# Designing a minibinder against a DUF2605 protein

The surface this binder covers is mostly helical, with a leucine-rich stretch, a group of aromatic side chains and charged residues scattered among them. It belongs to a DUF2605 domain-containing protein from Synechococcales, and the 79-residue minibinder meets it with strands, loops and a helix. Structures and outcomes here are all computed, with nothing measured at the bench.

Target sequence: MSDLPSTPDSTPRPGAAGELLDQLLGSLLLDFDFWFDRGLLLLQHCPESVLATEDQEALSERLDTARKELIAARTLRSAAPVSMALDMQAMAPWHRLVLSVWNLSAELRQAGVVLPELPPAPKP

Starting binder: SPSSYSVVLFEHEGLYYVAIRLPESLNGLFLKSAKTKEELLKEVKEMREEFVKIAYYAPSEEDAKAVEEGFDEAIKLIQ

Predicted starting complex, target first:
Amino acid sequence: MSDLPSTPDSTPRPGAAGELLDQLLGSLLLDFDFWFDRGLLLLQHCPESVLATEDQEALSERLDTARKELIAARTLRSAAPVSMALDMQAMAPWHRLVLSVWNLSAELRQAGVVLPELPPAPKP
Amino acid sequence: SPSSYSVVLFEHEGLYYVAIRLPESLNGLFLKSAKTKEELLKEVKEMREEFVKIAYYAPSEEDAKAVEEGFDEAIKLIQ
Repeated sequence: MSDLPSTPDSTPRPGAAGELLDQLLGSLLLDFDFWFDRGLLLLQHCPESVLATEDQEALSERLDTARKELIAARTLRSAAPVSMALDMQAMAPWHRLVLSVWNLSAELRQAGVVLPELPPAPKP
Repeated sequence: SPSSYSVVLFEHEGLYYVAIRLPESLNGLFLKSAKTKEELLKEVKEMREEFVKIAYYAPSEEDAKAVEEGFDEAIKLIQ
């Protein structure tokens, strides 16, 4: 089920925009959490021929750091009104990290790596 | 194709926001804000290039197309 309005040219009313933003931020944090966890799982099954050990360690460190940042962001969000509490500057690196996980997933598939059954994606 | 992606543009507290919900198989939500539409458009176009490149490796051609269409719709809404 989509967490966005069905009509892309709709502009929410005042007050509704704040509620929409709060919902989107919550959904976004869940999506990031899912992909960062999945990235760590994928690395557990990643051969050196797909991604060199040093690069696996670097990606793992980036994912672990990002997960800690997500925990802090969730804590701050729950303690404060919906707002600019999430730093938009911080979210750009998280979007790029998700892309890195997608790329790893694709490279593993192309290499024929058999992965254990991954958990289902959470729904907002 | 509304069922494969969703896009919204809205204003809140002096900023423009755009959000793109990607297909469920990709489980992705992209959110950006900027002070002006011109700045937002620049950021979305830049990110589009990154997302479309990786979508080439998506599990299906339908998913890859949805990523491209979602970003193109976002660009249309901002313009």

Each variant makes one mutation in the running best, which at first is the starting binder.

## Leucine in place of Val8

Is binding preserved with leucine in place of Val8? Yes, it is predicted to be essentially unchanged. Valine, on the binder's first strand, rests against the target's Leu4, Pro5 and Leu20. Leucine keeps only the last two, so the longer hydrophobic side chain finds nothing extra to hold.

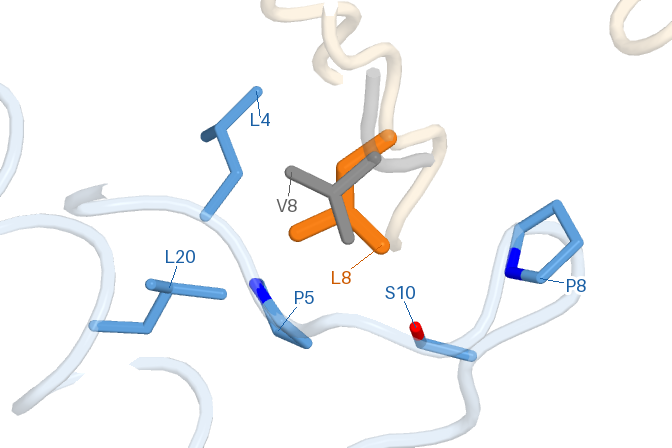
Leucine in place of Val8 near target Leu4, Pro5 and Leu20, with the old side chain gray, the new one orange and target residues blue. Each close-up shows one of several predicted models, with close polar atoms joined by dashes; only those that persist from model to model count as bonds in the text.

## Proline in place of Glu24

Does proline in place of the binder's Glu24 weaken or strengthen the association? Neither, in the prediction. This loop glutamate forms a salt bridge with the target's Lys123, while proline makes no lasting contact. The charge pair appears to be worth little.

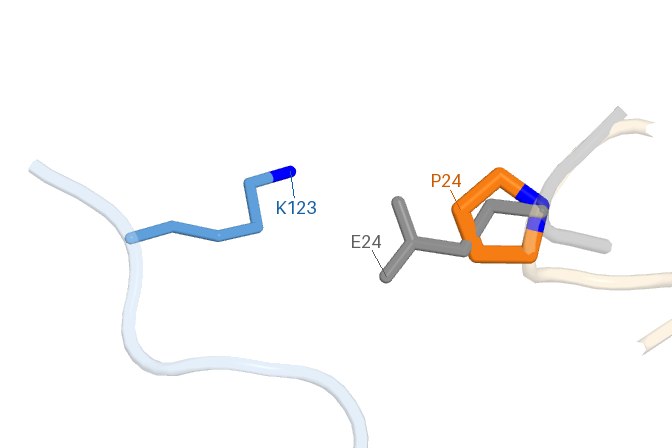
Proline in place of Glu24, with target Lys123.

## Serine in place of Phe30

Is it true that a variant with serine in place of Phe30 binds about as well as the running best? No, it is predicted to bind worse. Phenylalanine on the binder's third strand lies against the target's His95, which serine hardly reaches. The small polar side chain probably leaves too much of that ring uncovered, and Phe30 stays.

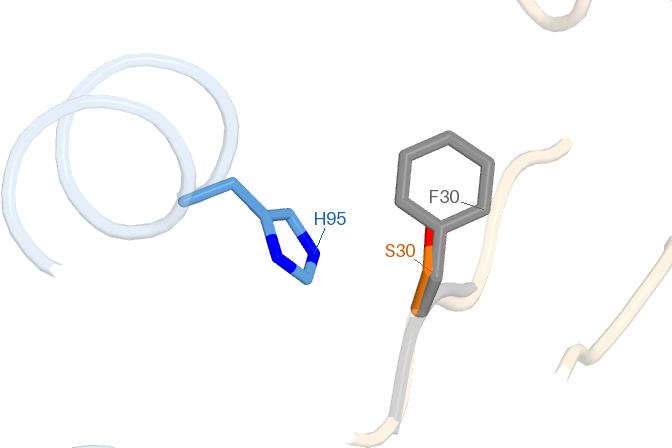
Serine in place of Phe30, with target His95.

## Glycine in place of Asn27

Is glycine in place of Asn27 enhancing, neutral or detrimental? Its predicted effect is neutral. The binder's loop asparagine touches the target's Phe34, Trp35 and Ala121, with a backbone hydrogen bond to Trp35. Glycine only grazes the target, and neighboring Leu26 also loses its bond to Trp35. The contacts don't explain why this costs so little.

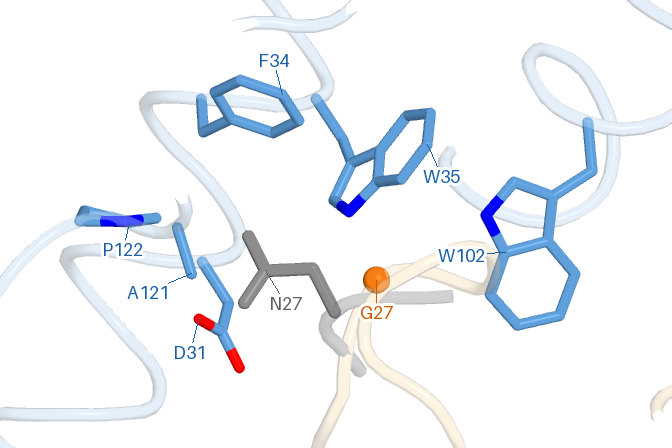
Glycine in place of Asn27, with target Phe34, Trp35 and Ala121.

## Methionine in place of Phe30

Does methionine in place of Phe30 make the association less stable? No, predicted stability is about the same. Methionine keeps the contact with the target's His95, and the binder's Met47 joins in. Taken with the serine result, this suggests the position needs nonpolar bulk, aromatic or otherwise.

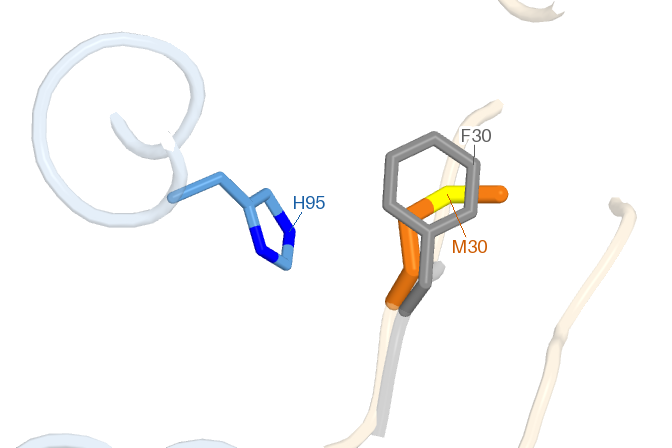
Methionine in place of Phe30, with target His95.

## Histidine in place of Ser6

Does binding hold up with histidine in place of Ser6? Yes, the prediction is much the same. Both side chains reach from the binder's first strand to the target's Leu4, and the larger ring gains no new partner.

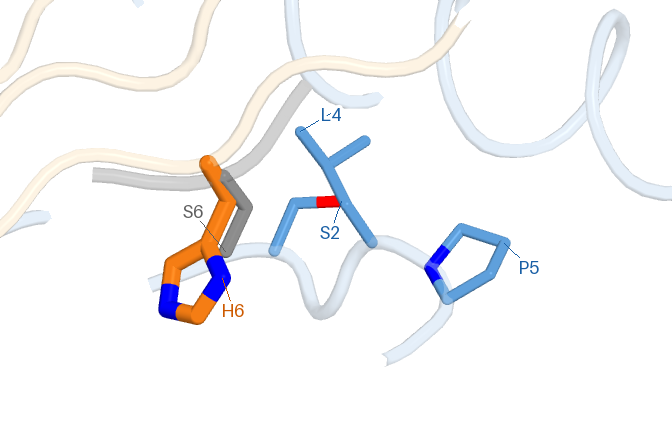
Histidine in place of Ser6, with target Ser2, Leu4 and Pro5.

## Isoleucine in place of Leu26

Does isoleucine in place of Leu26 loosen or tighten the complex? It is predicted to do neither. The binder's loop still leans on the target's Trp102, as suits two similarly greasy side chains, although this position loses its backbone hydrogen bond to Trp35.

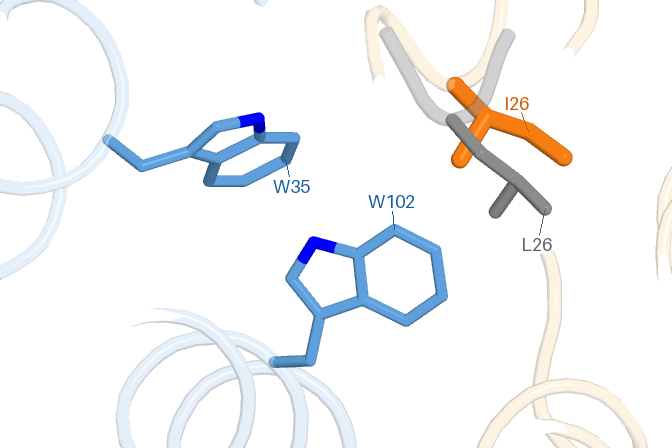
Isoleucine in place of Leu26, with target Trp35 and Trp102.

## Tyrosine in place of Arg21

With tyrosine in place of Arg21, do the variant and the running best bind about equally? They are predicted to. Arginine on the binder's second strand forms salt bridges with the target's Asp3 and Asp31 and touches Leu4. Tyrosine trades these for contact with the target's Leu24, so the positive charge seems optional.

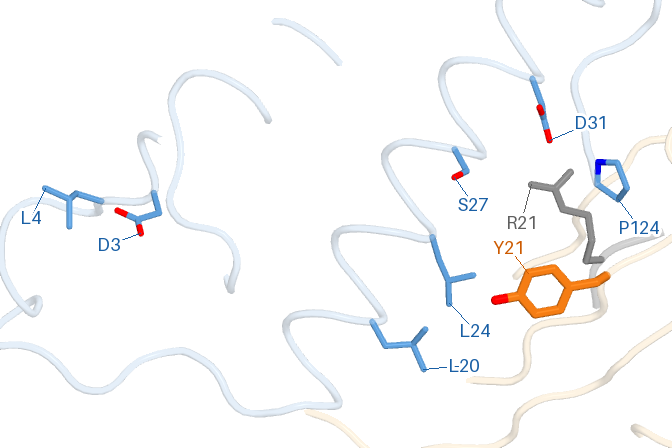
Tyrosine in place of Arg21, with target Asp3, Leu4, Leu24 and Asp31.

## Glutamate in place of Leu22

Does glutamate in place of Leu22 help, hurt or make no difference? Predicted affinity is about level. Leucine in this binder loop rests on the target's Trp102, whereas charged glutamate has no stable partner. This particular contact with the ring appears expendable.

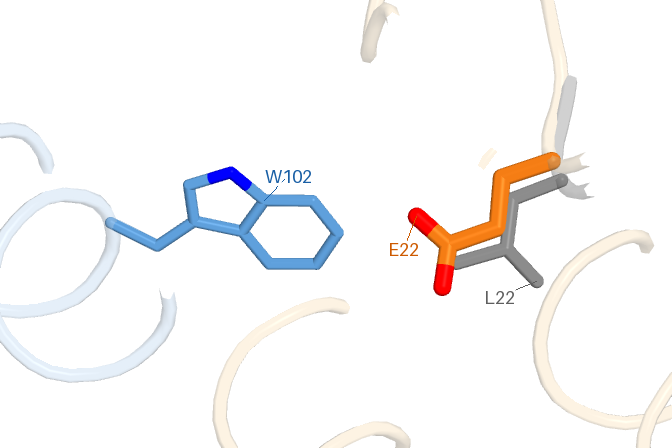
Glutamate in place of Leu22, with target Trp102.

## Tryptophan in place of Ser6

Is the complex less stable with tryptophan in place of Ser6? No, its computed stability is similar. The big ring keeps the target's Leu4 and adds Pro8 and Leu24, but the binder's Val8 and Arg21 lose contacts near the target's N-terminus. Gains and losses may cancel.

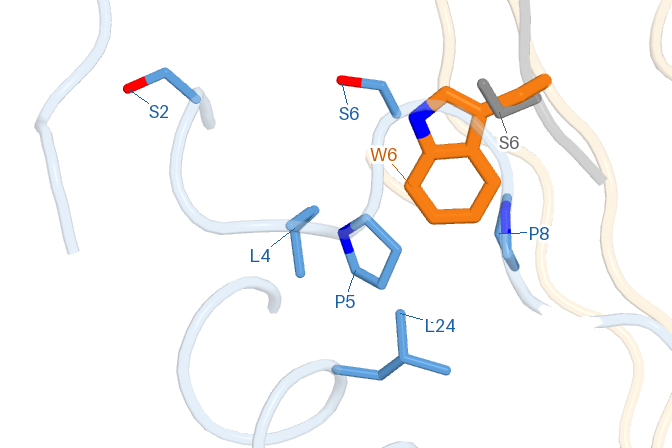
Tryptophan in place of Ser6, with target Leu4, Pro8 and Leu24.

## Histidine in place of Leu26

Is binding retained with histidine in place of Leu26? Yes, essentially, according to the prediction. Histidine keeps neither leucine's contact with the target's Trp102 nor its backbone bond to Trp35. Like isoleucine, it suggests that little depends on this loop position.

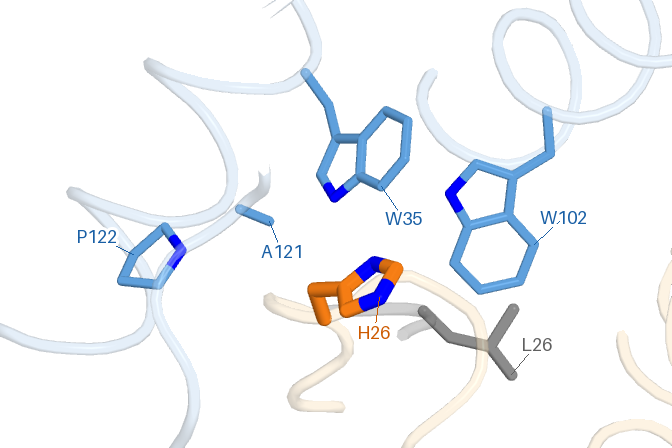
Histidine in place of Leu26, with target Trp35 and Trp102.

## Glutamine in place of Arg21

Does glutamine in place of Arg21 weaken or strengthen binding? Neither is predicted. Neutral glutamine gives up the salt bridges to the target's Asp3 and Asp31 and, unlike tyrosine, gains nothing in exchange. That strengthens the inference that these bridges contribute little.

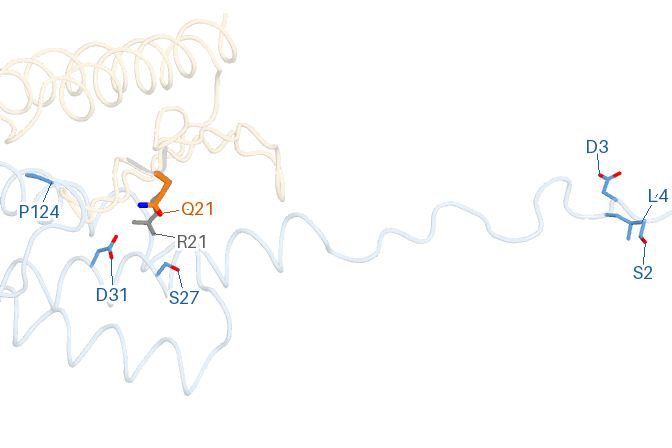
Glutamine in place of Arg21, with target Asp3 and Asp31.

## Phenylalanine in place of Ile20

Would it be true to say that phenylalanine in place of Ile20 leaves binding about equal? Yes, as modelled. Isoleucine on the binder's second strand just brushes the target's Leu4, and phenylalanine has no consistent contact. Other contacts come and go with no clear net effect.

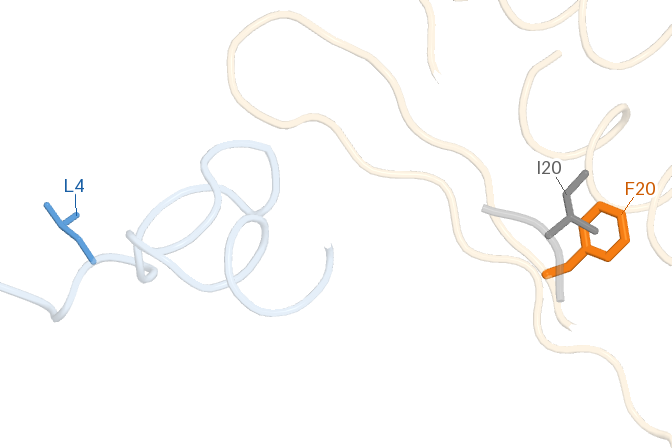
Phenylalanine in place of Ile20, with target Leu4.

## Methionine in place of Gly28

Is methionine in place of the binder's Gly28 enhancing, neutral or detrimental? It is predicted to enhance binding. Glycine, in the loop before the third strand, only skims the target's Asp31 and Trp35. Methionine settles against Asp31, Phe32, Val98 and Trp102, its long, flexible side chain apparently filling a largely hydrophobic recess between target helices. This variant becomes the running best.

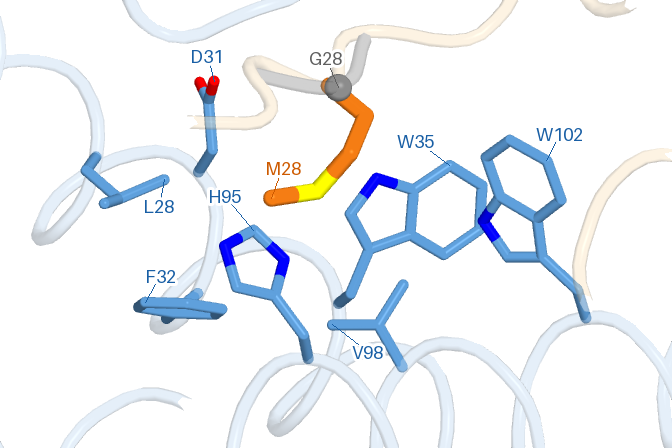
Methionine in place of Gly28, with target Asp31, Phe32, Val98 and Trp102.

## Glutamate in place of Tyr57

Does glutamate in place of Tyr57 destabilize the association? No, predicted stability hardly moves. Tyrosine on the binder's first helix lies against the target's Ala106 and Gln110, with a backbone hydrogen bond to Arg109. Glutamate only grazes Asn103 and Ala106, so the ring seems dispensable. The running best keeps Tyr57.

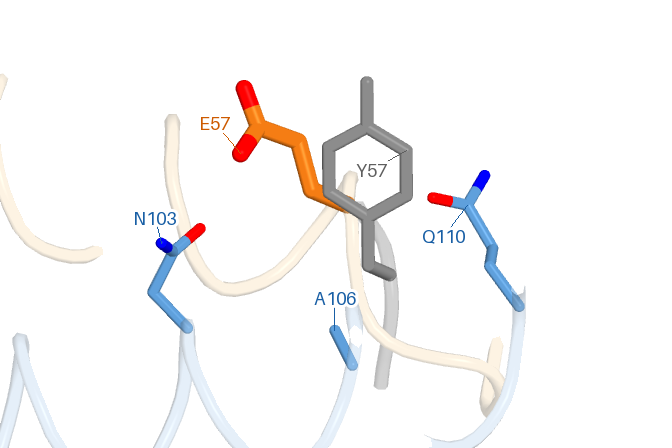
Glutamate in place of Tyr57, with target Asn103, Ala106 and Gln110.

## Isoleucine in place of Met28

Is binding preserved with isoleucine in place of Met28? No, predicted binding is reduced. Isoleucine loses the target's Phe32 and Trp102 and makes only glancing contact with Asp31, Trp35 and Val98, while nearby binder loop residues also shed contacts. Being hydrophobic is apparently not enough: a shorter side chain, branched near the backbone, probably cannot follow methionine into the recess. Met28 stays.

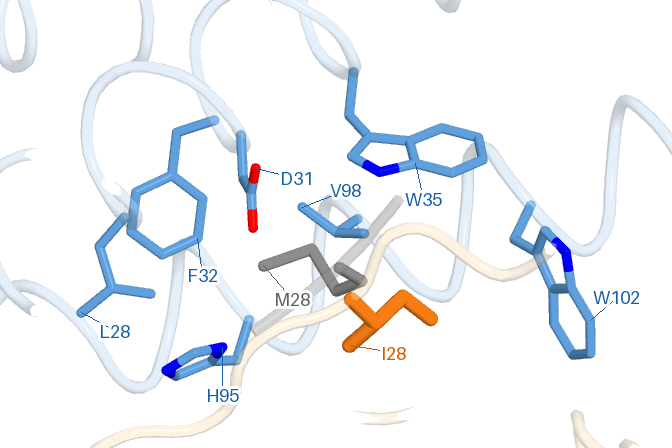
Isoleucine in place of Met28, with target Asp31, Phe32, Trp35, Val98 and Trp102.

## Phenylalanine in place of Pro59

Does phenylalanine in place of Pro59 weaken or strengthen the association? It is predicted to strengthen it. Proline, in the loop after the binder's first helix, touches the target's Arg109, whereas phenylalanine nestles against Trp35 and Trp102. The binder's Met28 also gains Trp35 and its Ala55 gains Trp102, although Tyr57 loses Ala106 and Gln110. Closer packing around the tryptophans probably explains the gain, and the mutation is kept.

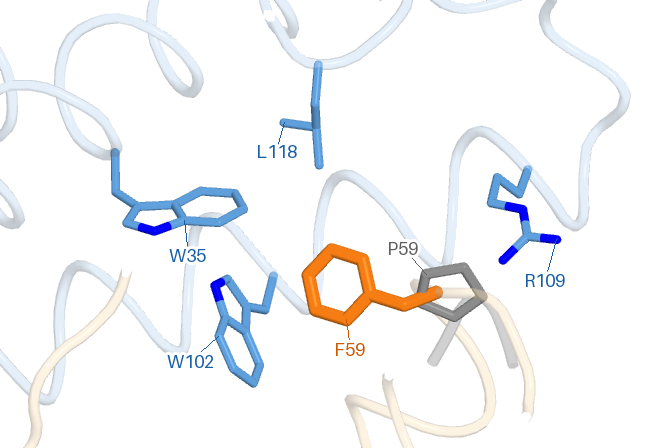
Phenylalanine in place of Pro59, with target Trp35, Trp102 and Arg109.

## The resulting design

The best design overall carries Met28 and Phe59. It is predicted to bind far better than the starting binder, and its modelled interface is a confident one.

Final binder: SPSSYSVVLFEHEGLYYVAIRLPESLNMLFLKSAKTKEELLKEVKEMREEFVKIAYYAFSEEDAKAVEEGFDEAIKLIQ

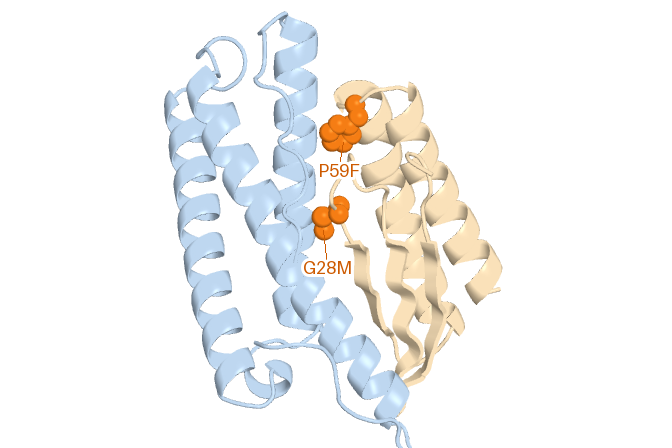
The whole final complex, with the target pale blue, the binder pale orange and the side chains that differ from the start as orange spheres.

## What this target wants

The predictions favor hydrophobic packing around the target's Trp35 and Trp102. That means a long, flexible side chain like methionine at binder position 28, reaching Phe32 and Val98 too, and an aromatic ring like phenylalanine at 59. Position 30 does best with phenylalanine or methionine against the target's His95.

In the final model, the binder's Phe10, Leu29 and Leu31 also cover the target's leucine-rich stretch, while its Phe51 and Ile54 meet Leu99 and Trp102. These positions were never varied, so the case for keeping them hydrophobic rests on contacts alone.

Binder positions 6, 8, 20, 21, 22, 24, 26, 27 and 57 tolerate the individual mutations tried, even when salt bridges disappear. What the predictions argue against is a small polar residue such as serine at 30, or glycine or isoleucine at 28, where reach and shape appear to matter most.